# Nanobody variants against Rickettsia RelE

The target is RelE, the cytotoxic translational repressor of a toxin-antitoxin system from Rickettsia.

Target sequence: MKEIILEKRIIKILDRYPENHQRKIKNKILALINNSVTNGSKLLVGYHDFYRCDIGEYRIIYCFNETTIYVILVGKGNDSEGYKLLKNIF

Starting nanobody, numbered sequentially rather than by an antibody scheme: EVQLVESGGGVVQPGGSLRLSCAASGSTSSIDDMYWYRQAAGIERELIATISRGGGTFYVDSVKGRFTISRDNSENTMYLQMNSLRAEDTGLYYCAAMVLIDVILKVYWGQGTLVTVSS

Predicted structure:
Amino acid sequence: MKEIILEKRIIKILDRYPENHQRKIKNKILALINNSVTNGSKLLVGYHDFYRCDIGEYRIIYCFNETTIYVILVGKGNDSEGYKLLKNIF
Amino acid sequence: EVQLVESGGGVVQPGGSLRLSCAASGSTSSIDDMYWYRQAAGIERELIATISRGGGTFYVDSVKGRFTISRDNSENTMYLQMNSLRAEDTGLYYCAAMVLIDVILKVYWGQGTLVTVSS
Repeated sequence: MKEIILEKRIIKILDRYPENHQRKIKNKILALINNSVTNGSKLLVGYHDFYRCDIGEYRIIYCFNETTIYVILVGKGNDSEGYKLLKNIF
Repeated sequence: EVQLVESGGGVVQPGGSLRLSCAASGSTSSIDDMYWYRQAAGIERELIATISRGGGTFYVDSVKGRFTISRDNSENTMYLQMNSLRAEDTGLYYCAAMVLIDVILKVYWGQGTLVTVSS
């Protein structure tokens, strides 16, 4: 089974959301263990090897290899702050 | 590192009850959310219940009202009380823990305990 890496900044972002939303997001992330390119997963436009999946109003940006899933960003779908953070990482 | 050991599986008739335990050891103070999954033959593992550090719970519809997840943080043990068991509840039951290691959150898995519901 793949490992999932959520850096502390992602955990802090999740803590700001309602508990039921946090749980849905965590469950969506855990589902990536079984199938890392799920229904609704897309390559992120303008980036190689990054994927996006959605749960309700939230987007999850991630990448993976054969052993590990890296969660890069979690944010609301219309939140330009998510794309700003992605630019700062790269 | 966290190790998880499930117990309490067995054979039970339809309508019966079982209580599963998941004992955690190692770096247990870093455990955040805990989970029960189950796996029927030929099917992917499915999440069935979640309990947060603060005690908030979630259940999938197929077990809601019949199963109760709980946790005893002083003993580092999670439980799943399973009532009104049905044949479709047969499977290998796994516990999982979301654990913070340094700046990385990891998920650890137990080896599973078998539950068989048959007449």

Nothing here is measured in an assay; all structures and effects on binding are a model's predictions.

## Trial 1: D32L+V107F

Would D32L+V107F hurt how the starting nanobody sticks to the target? Yes, it is predicted to hurt.

The binder's D32, in CDR1, forms a salt bridge with target K26, while V107, in CDR3, rests against target L30. Leucine cannot pair with a charge, and phenylalanine may be too bulky for the valine's place. The variant has no reliable bound structure, so either change could be responsible.

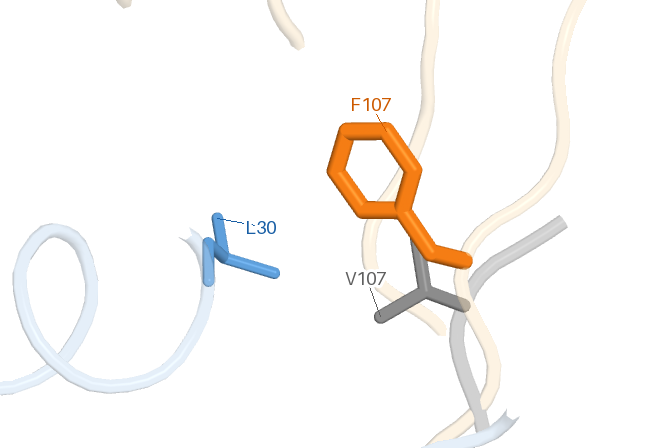
V107F beside target L30, with the old side chain in gray, the new one in orange and the target residue in blue. These views use one predicted model apiece and draw its polar contacts as dashes; the text follows the consensus of the predictions, so the two can differ.

## Trial 2: S52T

True or false: the S52T variant binds less tightly than the starting design. False; predicted binding is roughly equal.

In CDR2, S52 makes a hydrogen bond to target E19. Threonine keeps a hydroxyl and adds a methyl group, but only grazes target E19 and R23. Losing the bond has no evident cost here, and the starting design remains the best so far.

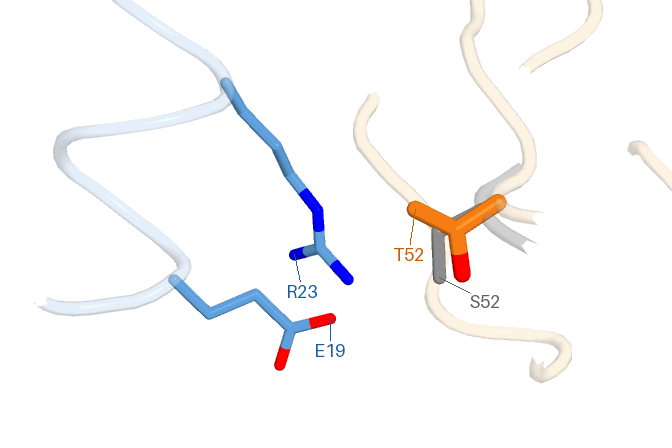
S52T with target E19 and R23.

## Trial 3: T50L

At a best estimate, does T50L strengthen, weaken or preserve binding? It weakens binding, by this prediction.

The binder's T50, in CDR2, lightly touches target N27. Leucine is larger and has no hydroxyl, so it may crowd a polar spot where it cannot form hydrogen bonds. That remains an inference, since the variant cannot be placed on the target with confidence.

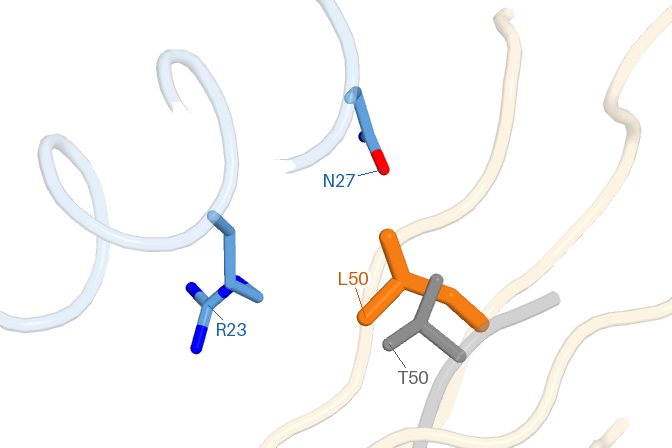
T50L with target R23 and N27.

## Trial 4: D33W+I104V

What does D33W+I104V do to the strength of the complex? It is predicted to weaken it.

D33, in CDR1, lies against target K26 and pairs with its charge; I104, in CDR3, contacts target I5. Trading a small acid for a large neutral ring seems more disruptive than trimming one carbon from isoleucine. With no dependable structure and both changes made together, however, this trial cannot assign the loss.

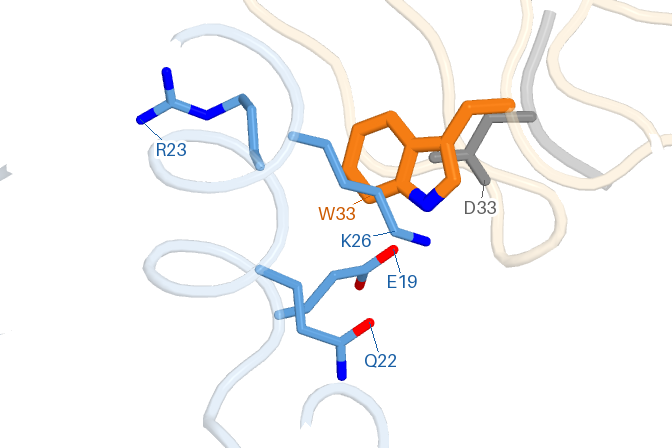
D33W with target E19, Q22, R23 and K26.

## Trial 5: D32E+F58D

Does D32E+F58D leave binding intact? Yes, and it is predicted to improve it.

In CDR2, F58 lies against target R23. Aspartate keeps that contact and adds a salt bridge to the arginine. In CDR1, the longer E32 loses the bridge that D32 makes to target K26 and finds no steady partner. The new charge pair at position 58 plausibly outweighs that loss, though neither change is tested alone here. Both carry forward in the best design so far.

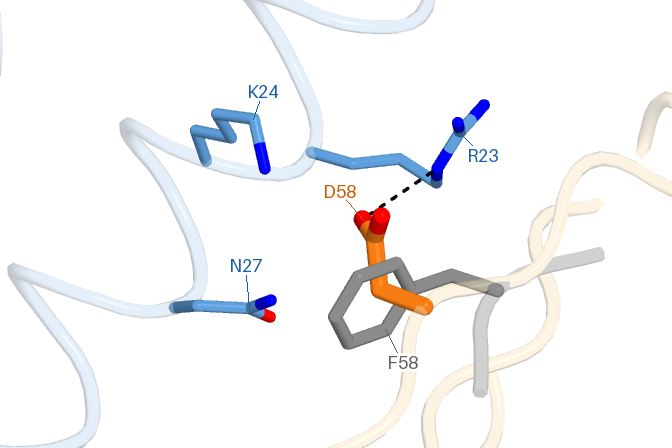
F58D with target R23, K24 and N27.

## Trial 6: E32D+V103Y

Would E32D+V103Y hurt the binder's hold on the target? No, the prediction shows no real effect.

D32 regains its salt bridge with target K26. In CDR3, V103 makes a backbone hydrogen bond to target K8, whereas Y103 bonds to the backbone of target L6 and leans on E7. The changes may offset each other, or each may matter little. Neither is kept.

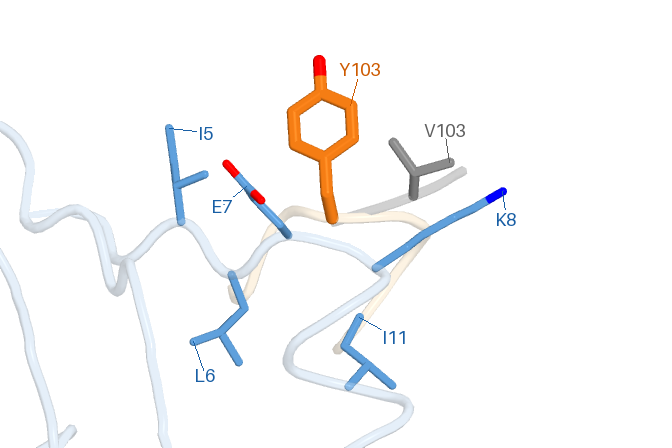
V103Y with target I5, L6, E7, K8 and I11.

## Trial 7: D33N+V103Y

True or false: the D33N+V103Y variant binds less tightly than the best design so far. True, it is predicted to bind less tightly.

Asparagine resembles the binder's D33 in shape but lacks the charge for its salt bridge to target K26. No trustworthy complex emerges, so the fate of position 103's backbone bond to target K8 is unknown. Because V103Y is tolerated in trial 6, the lost charge is the likelier cause, although E32D may mask a cost there.

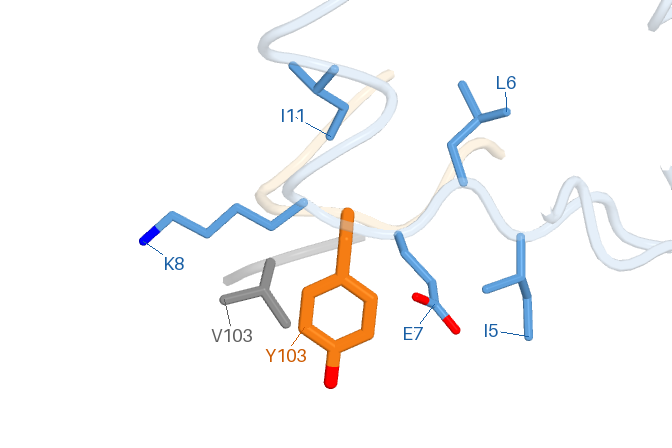
V103Y beside target residues I5 through K8 and I11.

## Trial 8: T57E+D58A

Is T57E+D58A likely to strengthen, weaken or preserve binding? It weakens binding, by the computed estimate.

Both CDR2 positions lie near target R23: T57 only brushes it, while D58 forms a salt bridge with it. Alanine removes that charge, and an acid next door apparently cannot substitute. The variant's placement is too uncertain to show where E57 points or whether it does harm itself.

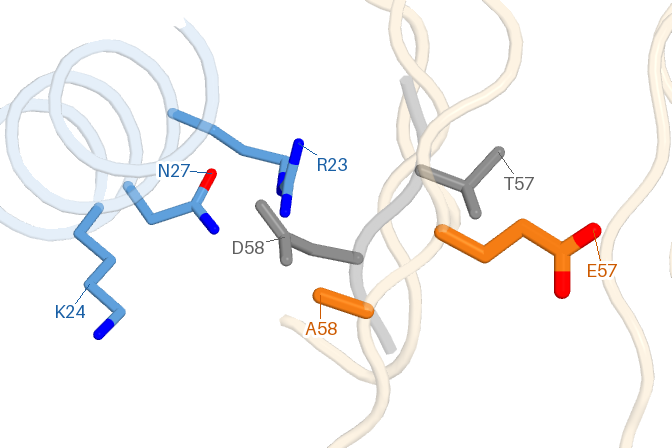
T57E+D58A with target R23, K24 and N27.

## Trial 9: D58R

What does D58R do to the strength of the complex? It weakens it greatly in the prediction.

The binder's acidic partner for target R23 becomes a long, positive side chain, with target K24 also nearby. No convincing bound arrangement results. Repulsion is a reasonable explanation, and it fits the series at position 58: designs with aspartate fare best, those with neutral phenylalanine or alanine less well, and the one with arginine far worse.

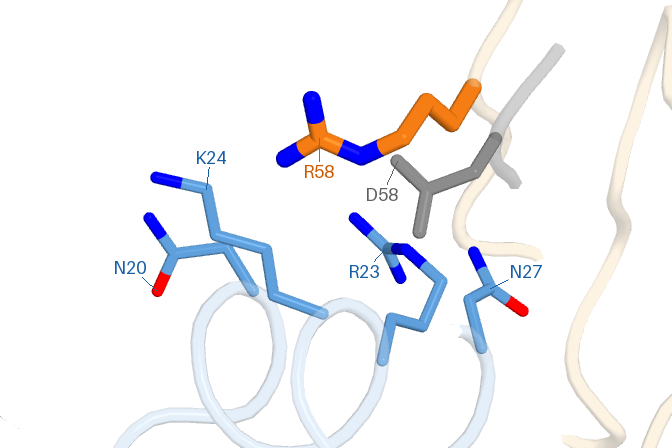
D58R with target N20, R23, K24 and N27.

## Trial 10: S52T

Does S52T leave binding intact now that the binder carries E32 and D58? No, it is predicted to impair binding.

S52 still hydrogen-bonds to target E19, and this time the threonine variant has no reliable placement. The same change is neutral in trial 2, so its cost depends on the surrounding design. Perhaps D58's pairing with target R23 leaves less room for an extra methyl group.

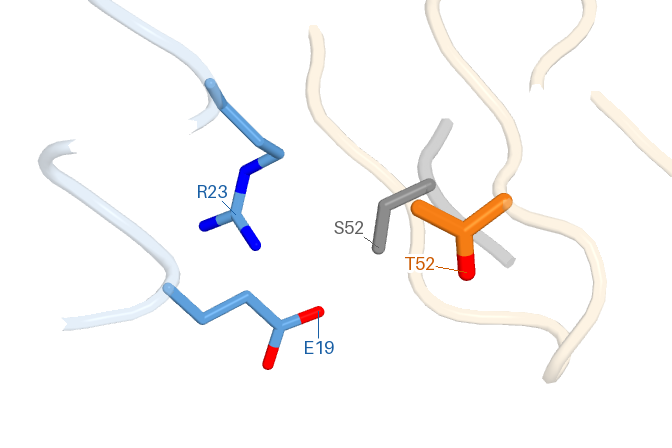
S52T near target E19 and R23.

## Trial 11: M98W+I104V

Would M98W+I104V hurt how the binder sticks? No, it is actually expected to help.

In CDR3, M98 touches K26 and L30 on a target helix. The broader tryptophan spans target I4 and L6 on a strand as well as K26 and I29 on the helix. V104 keeps isoleucine's contacts with target I5 and E7. Elsewhere, binder W109 gains contact with target I33, while binder K106 loses its salt bridge to target E3.

Filling the largely hydrophobic space between strand and helix probably explains the gain, though W98 is not tested alone. Both changes carry forward.

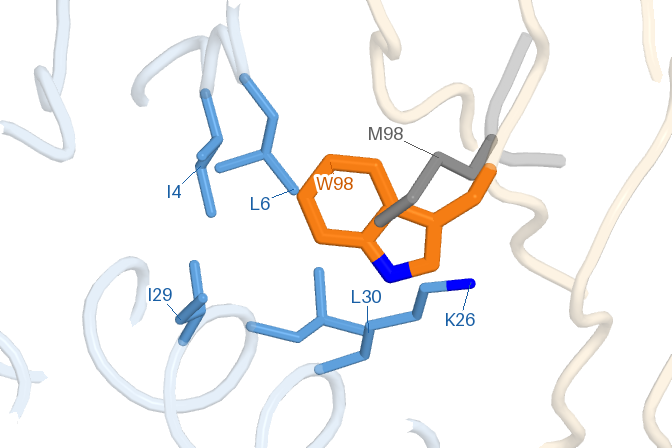
M98W with target I4, L6, K26, I29 and L30.

## Trial 12: Y35T+S52R

True or false: the Y35T+S52R variant binds less tightly than the best design so far. True, and the predicted loss is large.

Y35, in CDR1, hydrogen-bonds to target N27 and rests on L30, while binder S52 bonds to target E19. Arginine could in principle pair with that glutamate, but the variant yields no credible complex. This trial alone cannot separate the loss of the ring from the added bulk and charge.

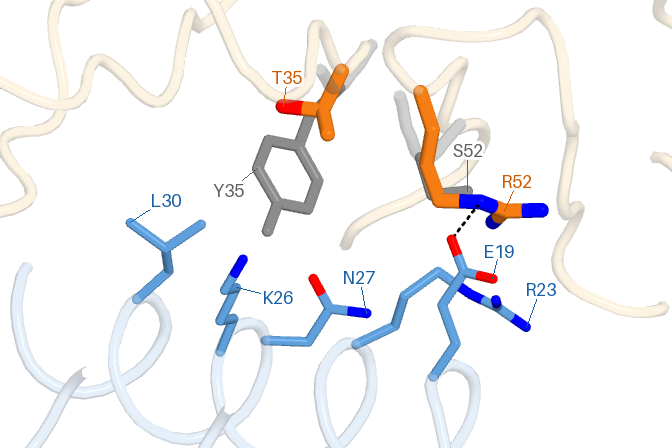
Y35T+S52R with target E19, R23, K26, N27 and L30.

## Trial 13: Y35T

What is the best estimate for Y35T alone: stronger, weaker or unchanged binding? Stronger, by this prediction.

Threonine gives up tyrosine's hydrogen bond and packing, only skimming target N27 and L30, while binder D33 gains packing against target K26. A smaller residue may let CDR1 settle more comfortably on the helix. T35 joins the best design so far, and its success points to S52R as the likely problem in trial 12.

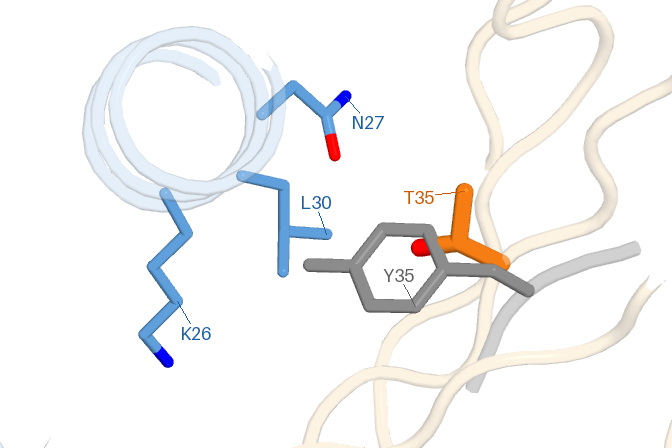
Y35T with target K26, N27 and L30.

## Trial 14: D33N+T35Y

What does D33N+T35Y do to the strength of the complex? It is predicted to weaken it.

Binder Y35 recovers its contacts with target N27 and L30, but binder W98 loses touch with that leucine. N33 gives up aspartate's salt bridge and packing with target K26, making only faint contact there and with R23 and N27. Undoing trial 13 probably accounts for some of the loss, and the missing charge may add to it.

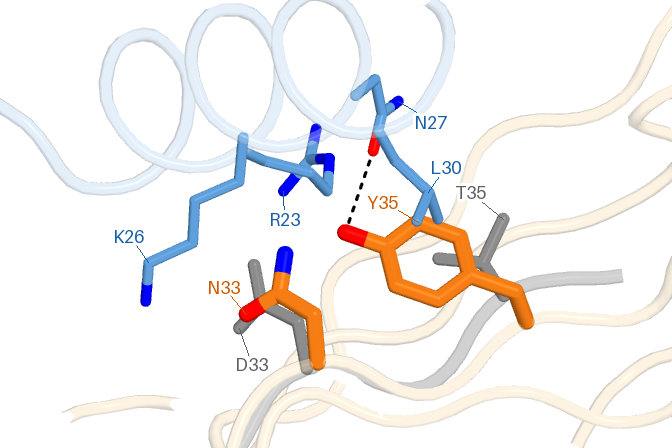
D33N+T35Y with target R23, K26, N27 and L30.

## Trial 15: S52T

Does S52T leave binding intact in the design that now includes T35, W98 and V104? No, it severely impairs predicted binding.

Both serine and threonine lie against target R23 here, so the contacts do not explain the drop. Across successive backgrounds, S52T goes from neutral to harmful to very harmful. One possibility is that a better fitted interface has less freedom to accommodate a branched side chain.

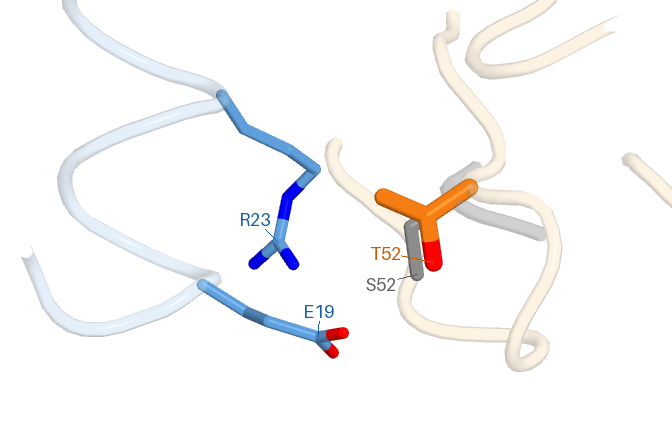
S52T alongside target E19 and R23.

## Trial 16: S52T+L105I

Would S52T+L105I hurt the binder's grip? Yes, it is predicted to hurt badly.

In CDR3, I105 preserves leucine's backbone hydrogen bond with target L6 and its packing against L6 and I11. T52, however, loses contact with target R23, and the binder shifts. Its framework L47 gains contacts with target R23 and N27, but its D58 approaches the like-charged target E19. Binder D33 and W98 lose packing with target K26 and I4, respectively, and binder T50 loses a hydrogen bond to target N27.

S52T alone already carries a large predicted cost, so the effect of L105I is unclear.

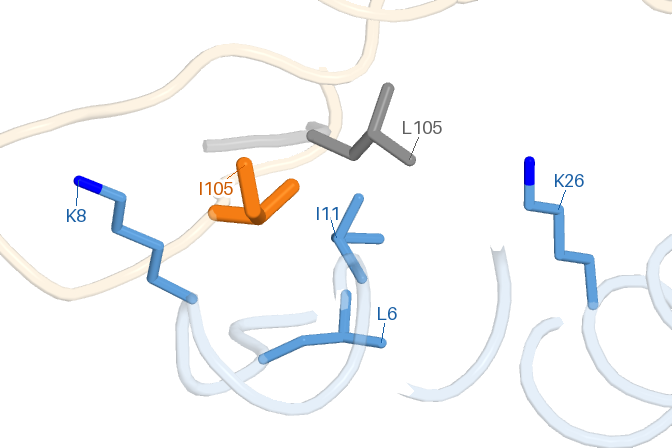
L105I with target L6, K8, I11 and K26.

## Trial 17: T35V+S52K

True or false: the T35V+S52K variant binds less tightly than the best design so far. True, it is predicted to bind far less tightly.

K52 trades serine's contact with target R23 for packing and a salt bridge with target E19. V35 loses threonine's light touch on target N27 and L30. Binder K106 gains contact with target E3, while binder D33 loses its packing against target K26. An attractive new charge pair is evidently not enough. Lysine's bulk may be at fault, as other changes at position 52 suggest, but valine could contribute.

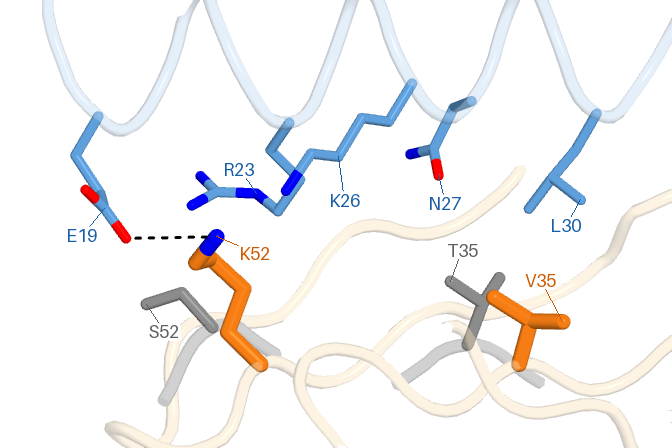
T35V+S52K with target E19, R23, K26, N27 and L30.

## Trial 18: E32D

Would you estimate that E32D alone strengthens, weakens or preserves binding? It strengthens binding, by the computed estimate.

Binder E32 hardly reaches target K26, whereas D32 forms a salt bridge with it. Binder S52 also gains packing against target E19. The two acids carry the same charge, so the shorter one probably positions it better. The neutral result in trial 6 may reflect the accompanying V103Y or the different background. D32 is kept.

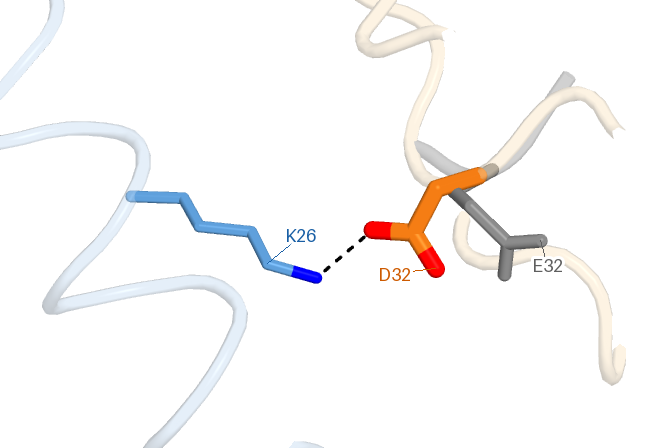
E32D with target K26.

## The best design overall

The variant from trial 18 ranks highest, with predicted binding far better than the start's, although its modelled interface is only moderately certain. It carries Y35T+F58D+M98W+I104V, with position 32 back at its starting aspartate.

Final sequence: EVQLVESGGGVVQPGGSLRLSCAASGSTSSIDDMTWYRQAAGIERELIATISRGGGTDYVDSVKGRFTISRDNSENTMYLQMNSLRAEDTGLYYCAAWVLIDVVLKVYWGQGTLVTVSS

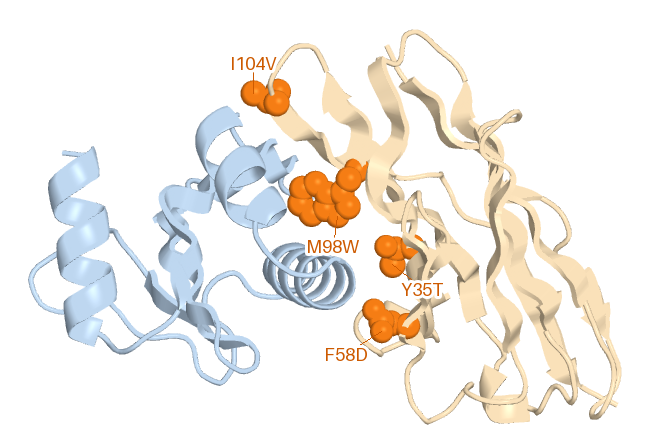
The final complex, with the target in pale blue, the binder in pale orange and the side chains that differ from the start as orange spheres.

## What this target wants from a binder

The predictions favor short acidic side chains facing the target's basic helix. Binder D58 pairs with target R23 and K24, binder D32 pairs with target K26, and binder D33 lies against that same lysine. Every variant replacing D33 fares worse, though each carries a second change.

They also favor hydrophobic coverage from CDR3. Binder W98 spans target I4, L6, K26, I29 and L30. The binder's V103, V104, L105 and V107 follow the target's strand and its neighbors, with L105 bonding to the backbone of target L6. Framework W109 extends the coverage to target M1 and I33.

Small polar residues are preferred at binder positions 35, 50 and 52: threonine over tyrosine at 35, threonine at 50 to hydrogen-bond with target N27, and serine at 52 beside target E19 and R23.

The predictions argue against a positive charge at binder position 58, loss of the acid at 33, leucine at 50, and branched or long basic replacements for S52. They favor overall fit above any single added contact, since a design can gain a salt bridge and rank lower, or give up a hydrogen bond and rank higher.